The target is a DUF465 domain-containing protein from Alteromonadales: MTIEKHDLLHEFPDHHHTIRHLKMHDNHFAKLFNQYNELDQEVRHIEEGITAKSDEYLETCKKVRVKLKDELFGMIKQTEATL

The starting binder is a nanobody, numbered sequentially along its chain: QVQLVESGGGLVQAGGSLRLSCAASGRTFNIPITGWFRQAQGKEREFVATIRRSDGSTYYTNSVKGRFTISRDDATNTVYLQMNSLKPEDTAIYYCAASEFDYPDDAIILIAFGYWGQGTQVTVSS

A model of the two together, with the target as the first chain:
Amino acid sequence: MTIEKHDLLHEFPDHHHTIRHLKMHDNHFAKLFNQYNELDQEVRHIEEGITAKSDEYLETCKKVRVKLKDELFGMIKQTEATL
Amino acid sequence: QVQLVESGGGLVQAGGSLRLSCAASGRTFNIPITGWFRQAQGKEREFVATIRRSDGSTYYTNSVKGRFTISRDDATNTVYLQMNSLKPEDTAIYYCAASEFDYPDDAIILIAFGYWGQGTQVTVSS
């Protein structure tokens, strides 16, 4: 079984400057960024067998991770669209 | 952002009642889930109750069902936890928490709660 890392920098390889800018200047983005990373780590720990949780818990974690990723990407795109 | 402030904690004898309040301020109109968690000394923080804004549905951990009631007042952005028939094992710091993410009620995910209050102590003496 291969446990894949879903790090936001690897998910958005063409947006590193925008991500760095938002992390430094937008507290809401920084909060969501940290939540995503914590949740991604939780998913990896469950899949690696380090943390024991139900299948329902793991599935819900993955759904929230997608919602966080979509929210973060929306903020990135909005920032890049404002010249 | 969202700020959460708890009140209503204190010392009460077993069998007694307390009502906790969680006042929310800031950008509160899009908070889909609000709830209460508690942490007893030496234990992990545990889920107590949640209320979903969209349909008003409520969920409780088994040990408090029938004794605790969560409710929400939309006019004041306040969520309440009415705690009846209190037991010594209910002693804990009670935290109000809010999630910006709507998800299934039966899988409470601590990390999804991005806003937390400071906590209020509830002590139930025998």
């Amino acid at each position: 079984m291969t446990i894949e890392k879903h790090d936001l920098l690897h998910e958005f390889p063409d947006h590193h400057h925008t991500i760095r800018h938002l992390k430094m200047h937008d507290n809401h983005f920084a909060k969501l960024f940290n939540q995503y990373n914590e949740l991604d780590q939780e998913v990896r720990h469950i899949e690696e067998g380090i943390t024991a949780k139900s299948d329902e818990y793991l599935e819900t974690c993955k759904k929230v991770r997608v919602k966080l990723k979509d929210e973060l990407f929306g903020m990135i795109k909005q920032t890049e669209a404002t010249l | 952002q969202v700020q959460l402030v708890e009140s209503g904690g204190g010392l009460v004898q077993a069998g007694g009642s307390l009502r906790l309040s969680c006042a929310a301020s800031g950008r509160t109109f899009n908070i889909p889930i609000t709830g209460w968690f508690r942490q007893a000394q030496g234990k992990e923080r545990e889920f107590v109750a949640t209320i979903r804004r969209s349909d008003g549905s409520t969920y409780y951990t088994n040990s408090v069902k029938g004794r605790f009631t969560i409710s929400r007042d939309d006019a004041t952005n306040t969520v309440y936890l009415q705690m009846n028939s209190l037991k010594p094992e209910d002693t804990a710091i009670y935290y109000c928490a809010a999630s910006e993410f709507d998800y299934p009620d039966d899988a409470i995910i601590l990390i999804a709660f991005g806003y937390w209050g400071q906590g209020t102590q509830v002590t139930v003496s025998s």

All structures and outcomes described here are computed predictions, and none has been measured.

## Round 1: position 115

Mutating the binder's tyrosine 115 to serine weakens predicted binding. In the CDR3 loop, the tyrosine ring rests against the target's Lys31, which the much shorter serine only grazes. The binder's framework residue Gln1 also loses contact with the target's His28. The mutation is dropped.

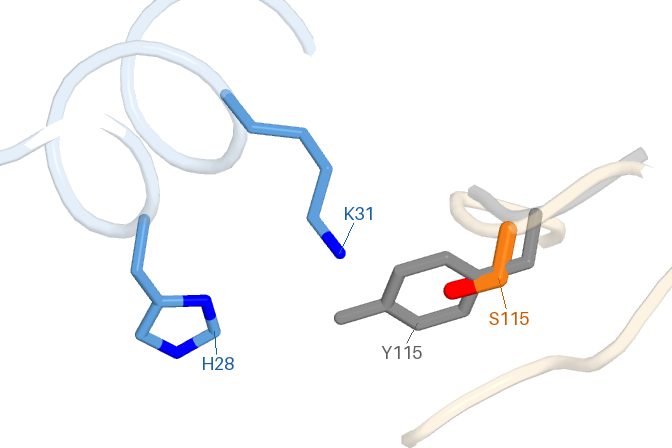
Tyrosine 115 to serine near His28 and Lys31, with the old side chain gray, the new one orange and target residues blue. Here and below, any dashes link polar atoms that lie close in one sampled model; the text follows the consensus of the predictions, so the two can differ.

## Round 2: positions 108, 109 and 113

With isoleucine 108 to phenylalanine, isoleucine 109 to asparagine and phenylalanine 113 to tryptophan, all in CDR3, the binder is predicted to bind far worse. It has no reliable placement on the target. Ile108 and Phe113 made only marginal contact, whereas Ile109 lay against the target's Tyr57, Thr60 and Cys61. A polar amide on that largely nonpolar patch is a plausible cause, though the mutations cannot be separated. None is kept.

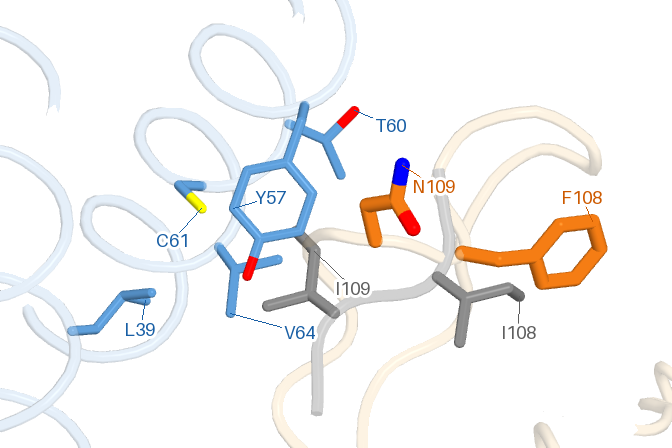
Isoleucine 109 to asparagine and isoleucine 108 to phenylalanine, overlaid on the earlier pose near the target's Tyr57, Thr60 and Cys61.

## Round 3: position 107

Alanine 107 to valine makes predicted binding stronger. This CDR3 alanine hardly reached the target's Tyr57 and Thr60, while valine settles against both and against Glu56. Its extra methyl groups probably fill empty space along the target helix. Val107 joins the working design.

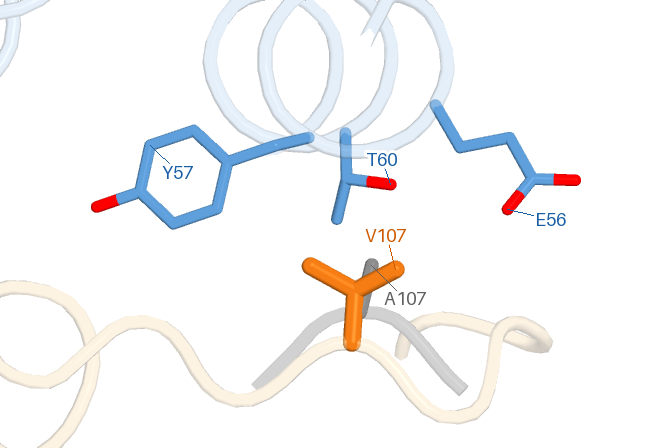
Alanine 107 to valine beside the target's Glu56, Tyr57 and Thr60.

## Round 4: positions 100 and 111

Predicted binding is much weaker after mutating glutamate 100 to histidine and isoleucine 111 to tyrosine in CDR3. Position 100 trades its salt bridge with the target's Lys31 for contact with Leu32 and a hydrogen bond to Glu71. Tyr111 keeps the backbone hydrogen bond to the target's Gln35 and still touches Glu38, Leu39 and Glu42. The lost charge pair or the bulkier ring could be responsible, and both mutations are discarded.

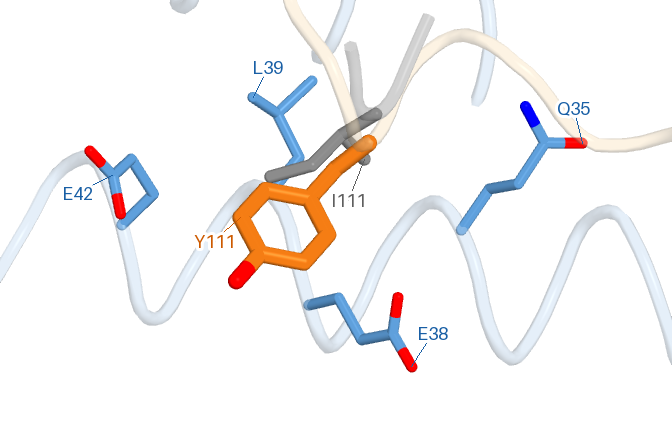
Isoleucine 111 to tyrosine among the target's Gln35, Glu38, Leu39 and Glu42.

## Round 5: position 115

Tyrosine 115 to serine, now alongside Val107, is again predicted to bind worse. As before, the small side chain gives up most of the ring's contact with the target's Lys31. Tyr115 stays.

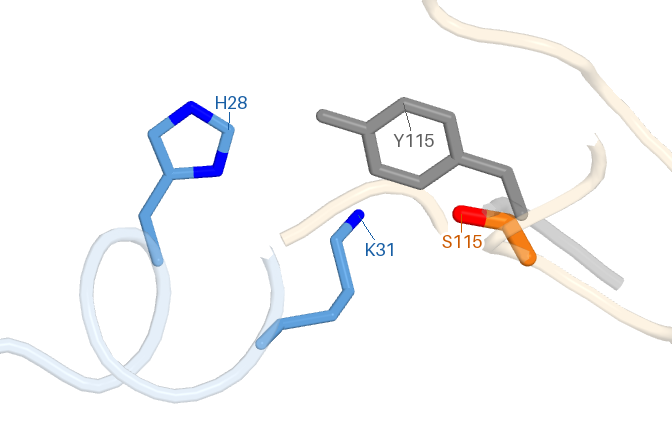
Tyrosine 115 to serine near the target's His28 and Lys31.

## Round 6: position 57

Changing the binder's serine 57 to arginine leaves predicted binding about the same. Neither residue at this CDR2 position makes lasting contact with the target, so the new charge seems to have no partner. The working design is unchanged.

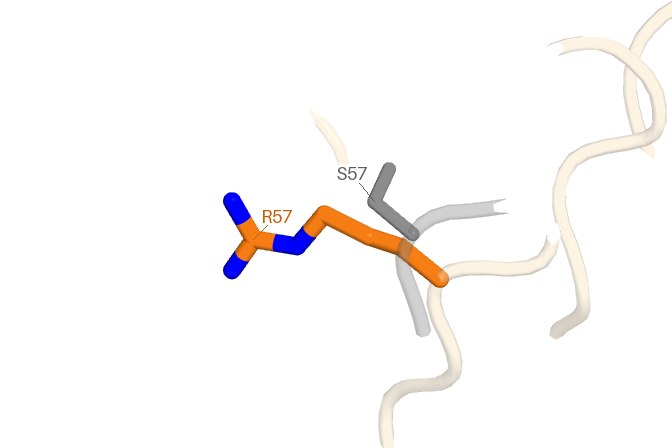
Serine 57 to arginine, with no target residue near enough to draw.

## Round 7: positions 32 and 112

Together, proline 32 to alanine and alanine 112 to leucine strengthen predicted binding. The binder's position 32, in CDR1, has no sustained contact either way. In CDR3, Ala112 only brushed the target's Gln35 and Val64, whereas Leu112 rests against Val64 and forms a backbone hydrogen bond to Gln35. The binder's Glu100 also gains a hydrogen bond to the target's His28, and Phe101 gains contact with Leu32.

A larger nonpolar side chain plausibly seats the loop better, although removing the proline could help indirectly. Both mutations are carried forward.

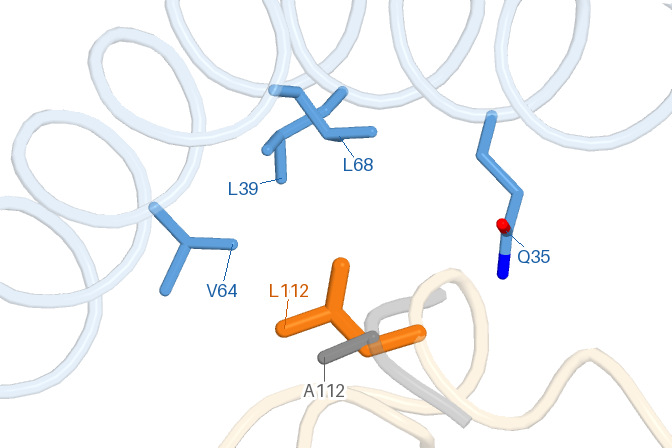
Alanine 112 to leucine near the target's Gln35, Leu39, Val64 and Leu68.

## Round 8: position 101

With phenylalanine 101 to arginine, predicted binding is weaker. The CDR3 ring sat among the target's nonpolar Leu32, Val64 and Leu68. Arginine keeps the latter two and adds a salt bridge to Glu71, but loses Leu32, while the binder's Gln1 and Glu100 let go of His28. The new charge pair apparently does not repay the loss of a hydrophobic ring, so Phe101 remains.

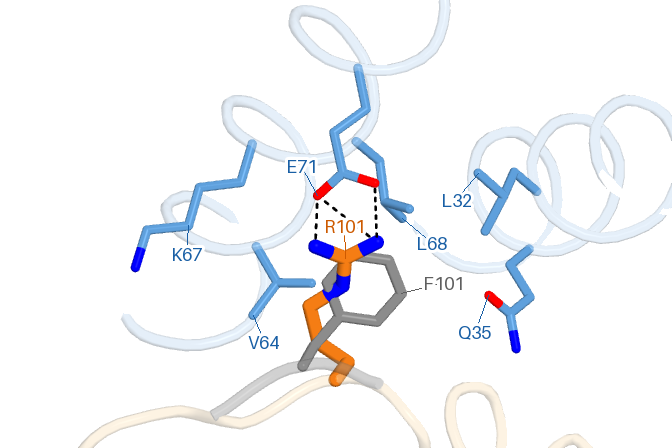
Phenylalanine 101 to arginine near the target's Leu32, Val64, Leu68 and Glu71.

## Round 9: positions 106, 109 and 113

Combining aspartate 106 to lysine, isoleucine 109 to tyrosine and phenylalanine 113 to histidine makes predicted binding far weaker. No dependable arrangement of the complex emerges. Lysine could in principle relieve the repulsion between the binder's Asp106 and the target's Glu56, but tyrosine may fit poorly where Ile109 met Tyr57, Thr60 and Cys61. The cause stays unresolved, and all three are dropped.

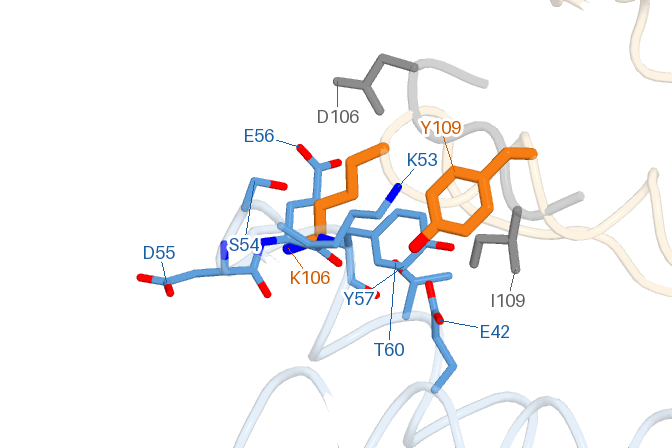
Isoleucine 109 to tyrosine and aspartate 106 to lysine, overlaid on the earlier pose near the target's Glu56, Tyr57 and Thr60.

## Round 10: positions 101 and 104

The variant with phenylalanine 101 to tyrosine and proline 104 to lysine is predicted to bind worse. Tyr101 hydrogen-bonds to the target's Glu71 but loses Leu32, echoing the arginine. CDR3 position 104 only skims the target's Glu56 before and after. The binder's Leu112 gains Leu39, but Glu100 loses His28 and Val107 loses Thr60, suggesting that the loop shifts. Either mutation could cause this, and neither is kept.

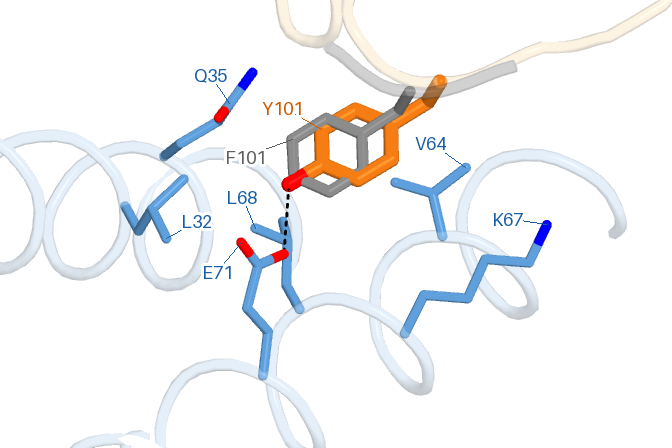
Phenylalanine 101 to tyrosine near the target's Leu32, Val64, Leu68 and Glu71.

## Round 11: positions 106, 109 and 112

Aspartate 106 to glycine, isoleucine 109 to alanine and leucine 112 to proline leave predicted binding much weaker. The binder's placement becomes uncertain, so only chemistry offers explanations. Alanine removes most of the side chain that met the target's Tyr57, Thr60 and Cys61. Proline restricts the backbone where Leu112 bonded to Gln35, and glycine may loosen the loop. The set is discarded.

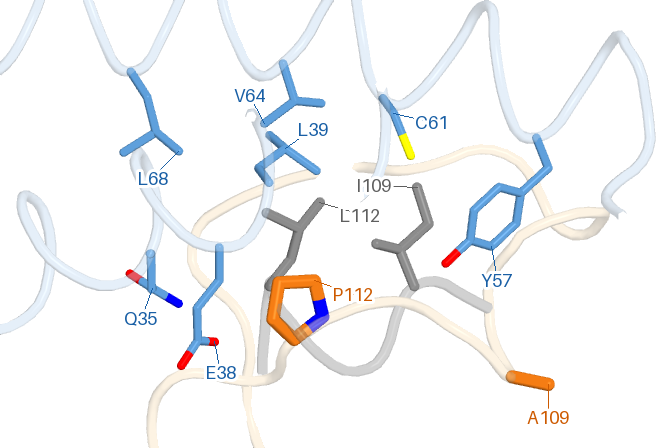
Leucine 112 to proline and isoleucine 109 to alanine, overlaid on the earlier pose near the target's Gln35, Tyr57, Cys61 and Val64.

## Round 12: position 111

On its own, isoleucine 111 to tyrosine is predicted to bind far worse. Tyrosine retains the backbone bond to the target's Gln35 and adds a hydrogen bond to Glu42, but no longer nestles against Gln35. The binder's Ile109 also loses Cys61, and Glu100 loses His28. The ring probably disturbs the loop's fit, which could account for round 4 too. Ile111 stays.

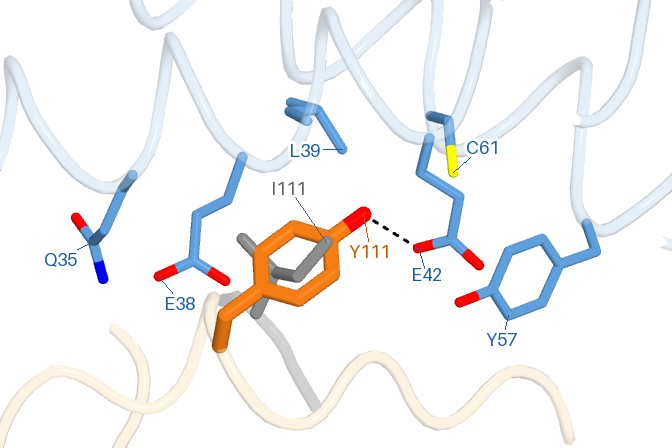
Isoleucine 111 to tyrosine among the target's Gln35, Glu38, Leu39 and Glu42.

## Round 13: position 107

When valine 107 to alanine reverses the earlier mutation, predicted binding is much weaker. Contact with the target's Glu56, Tyr57 and Thr60 disappears, and the binder's Glu100 slips from His28. This supports the idea that valine's bulk helps hold the whole loop in place, and it is retained.

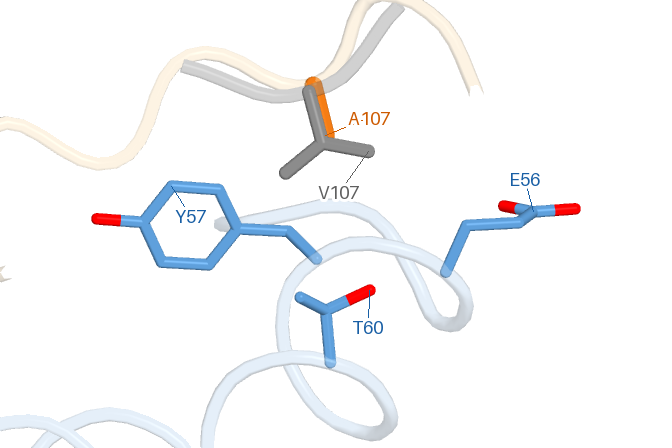
Valine 107 to alanine beside the target's Glu56, Tyr57 and Thr60.

## Round 14: positions 57, 104 and 115

With serine 57 to arginine, proline 104 to aspartate and tyrosine 115 to serine, the binder is predicted to bind better. Its Arg57 and Asp104 make no persistent target contact, but Ser115 now hydrogen-bonds to the target's Lys31. Glu100 lies closer against Lys31, Phe101 reaches Glu71 and Ile109 reaches Val64, though contact with His28 lessens.

In earlier designs, Ser115 alone was unfavorable and Arg57 alone was neutral. Replacing the proline may let the loop resettle so that serine becomes useful, but that mutation is never isolated. All three enter the working design.

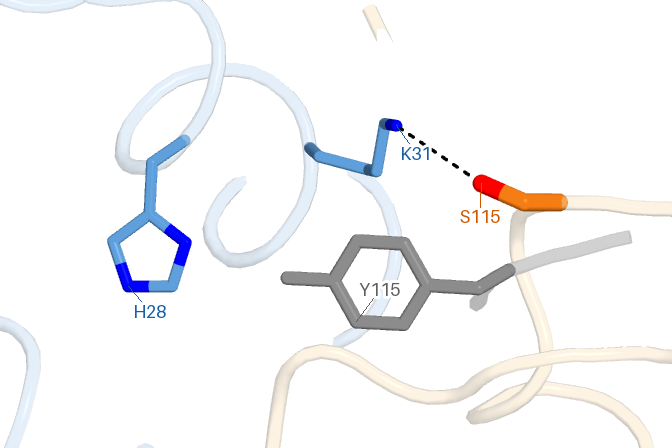
Tyrosine 115 to serine near the target's His28 and Lys31.

## Round 15: positions 100, 111 and 113

Predicted binding is far weaker with glutamate 100 to lysine, isoleucine 111 to valine and phenylalanine 113 to proline. No credible binding position is found. Lysine puts a positive charge where glutamate paired with the target's Lys31, valine offers less surface to Leu39 and its neighbors, and proline may distort the loop. Any could contribute, and none is kept.

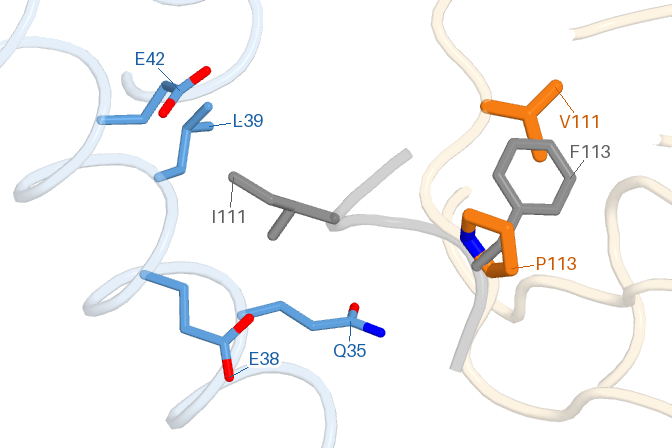
Isoleucine 111 to valine and phenylalanine 113 to proline, overlaid on the earlier pose near the target's Gln35, Glu38, Leu39 and Glu42.

## Round 16: positions 105, 109 and 111

Mutating aspartate 105 to threonine, isoleucine 109 to phenylalanine and isoleucine 111 to leucine gives a binder predicted to bind much worse. CDR3 position 105 loses the target's Thr60. Phe109 adds Tyr57 to the isoleucine's contacts, but Leu111 loses Glu42 and Gln35, backbone bond included. The binder's Val107 also leaves Glu56, and Ser115 loses its bond to Lys31. Shape seems to matter as well as hydrophobicity, though no single mutation can be blamed. All are dropped.

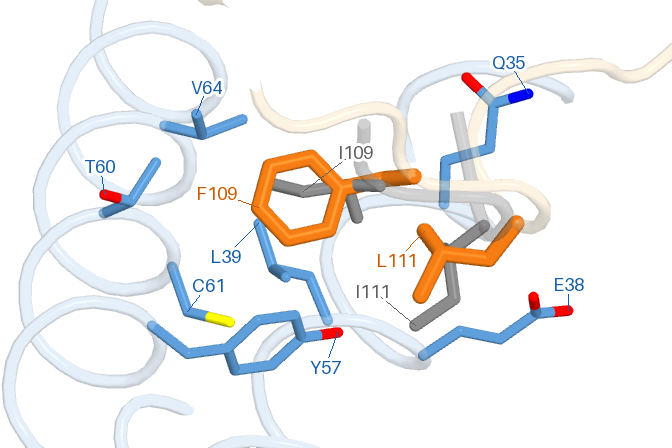
Isoleucine 111 to leucine and isoleucine 109 to phenylalanine near the target's Gln35, Leu39, Tyr57 and Cys61.

## Round 17: positions 105 and 111

Aspartate 105 to asparagine with isoleucine 111 to glycine greatly weakens predicted binding. Asn105 gains a hydrogen bond to the target's Thr60. Gly111 keeps the backbone bond to Gln35 but has no side chain to cover Glu38, Leu39 and Glu42. The binder's Glu100 loses His28 and Lys31, and new contacts from Asp102 to Lys67 and Tyr103 to Thr60 apparently do not compensate. The missing isoleucine is the likelier cause, and neither mutation is kept.

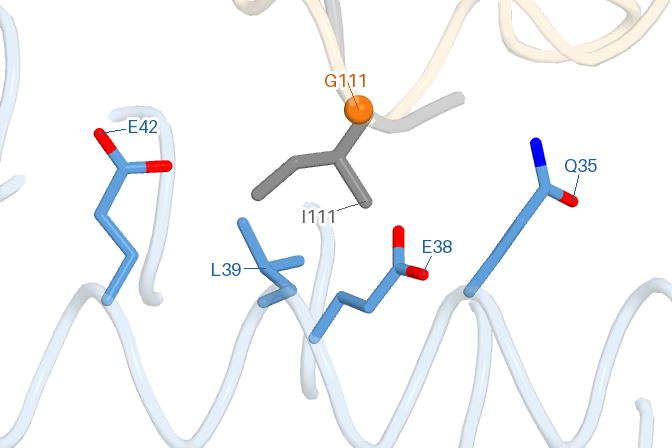
Isoleucine 111 to glycine among the target's Gln35, Glu38, Leu39 and Glu42.

## The design and its target

The best design is that of round 14, carrying Ala32, Arg57, Asp104, Val107, Leu112 and Ser115. It is predicted to bind far better than the starting nanobody, with a confidently modelled interface: QVQLVESGGGLVQAGGSLRLSCAASGRTFNIAITGWFRQAQGKEREFVATIRRSDGRTYYTNSVKGRFTISRDDATNTVYLQMNSLKPEDTAIYYCAASEFDYDDDVIILILFGSWGQGTQVTVSS

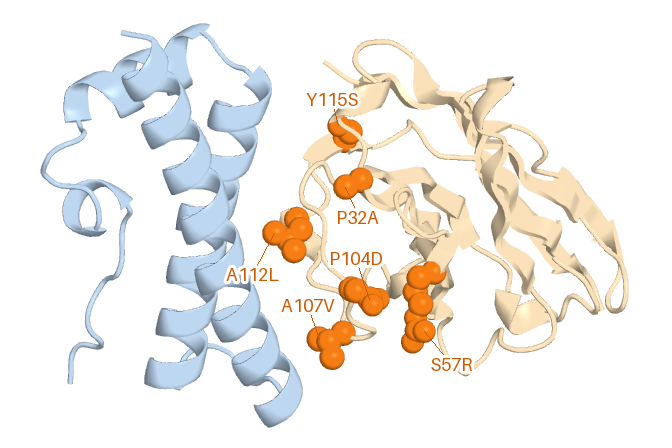
The final complex, with the target pale blue, the binder pale orange and side chains that differ from the start as orange spheres.

The predictions favor a CDR3 that lays well-fitted nonpolar side chains across the target's helices. The clearest preferences are for valine at 107, against the target's Glu56, Tyr57 and Thr60; isoleucine at 111, against Gln35, Glu38, Leu39 and Glu42; and phenylalanine at 101, against Val64 and Leu68. The binder's Ile109, over Thr60, Cys61 and Val64, and Leu112, beside Val64, also appear favored, though they are changed only in combinations.

Polar contacts complete the modelled interface. The binder's backbone at 111 and 112 bonds to the target's Gln35, an acidic residue at 100 engages Lys31 and His28, and Ser115 bonds to Lys31, though it is favored only alongside its companion mutations.

The predictions argue against shrinking position 107 to alanine, putting tyrosine at 111, or trading the hydrophobic ring at 101 for a polar bond to the target's Glu71. Every variant that replaces Glu100, Ile109 or Ile111 is predicted to bind far worse, even when it gains a hydrogen bond.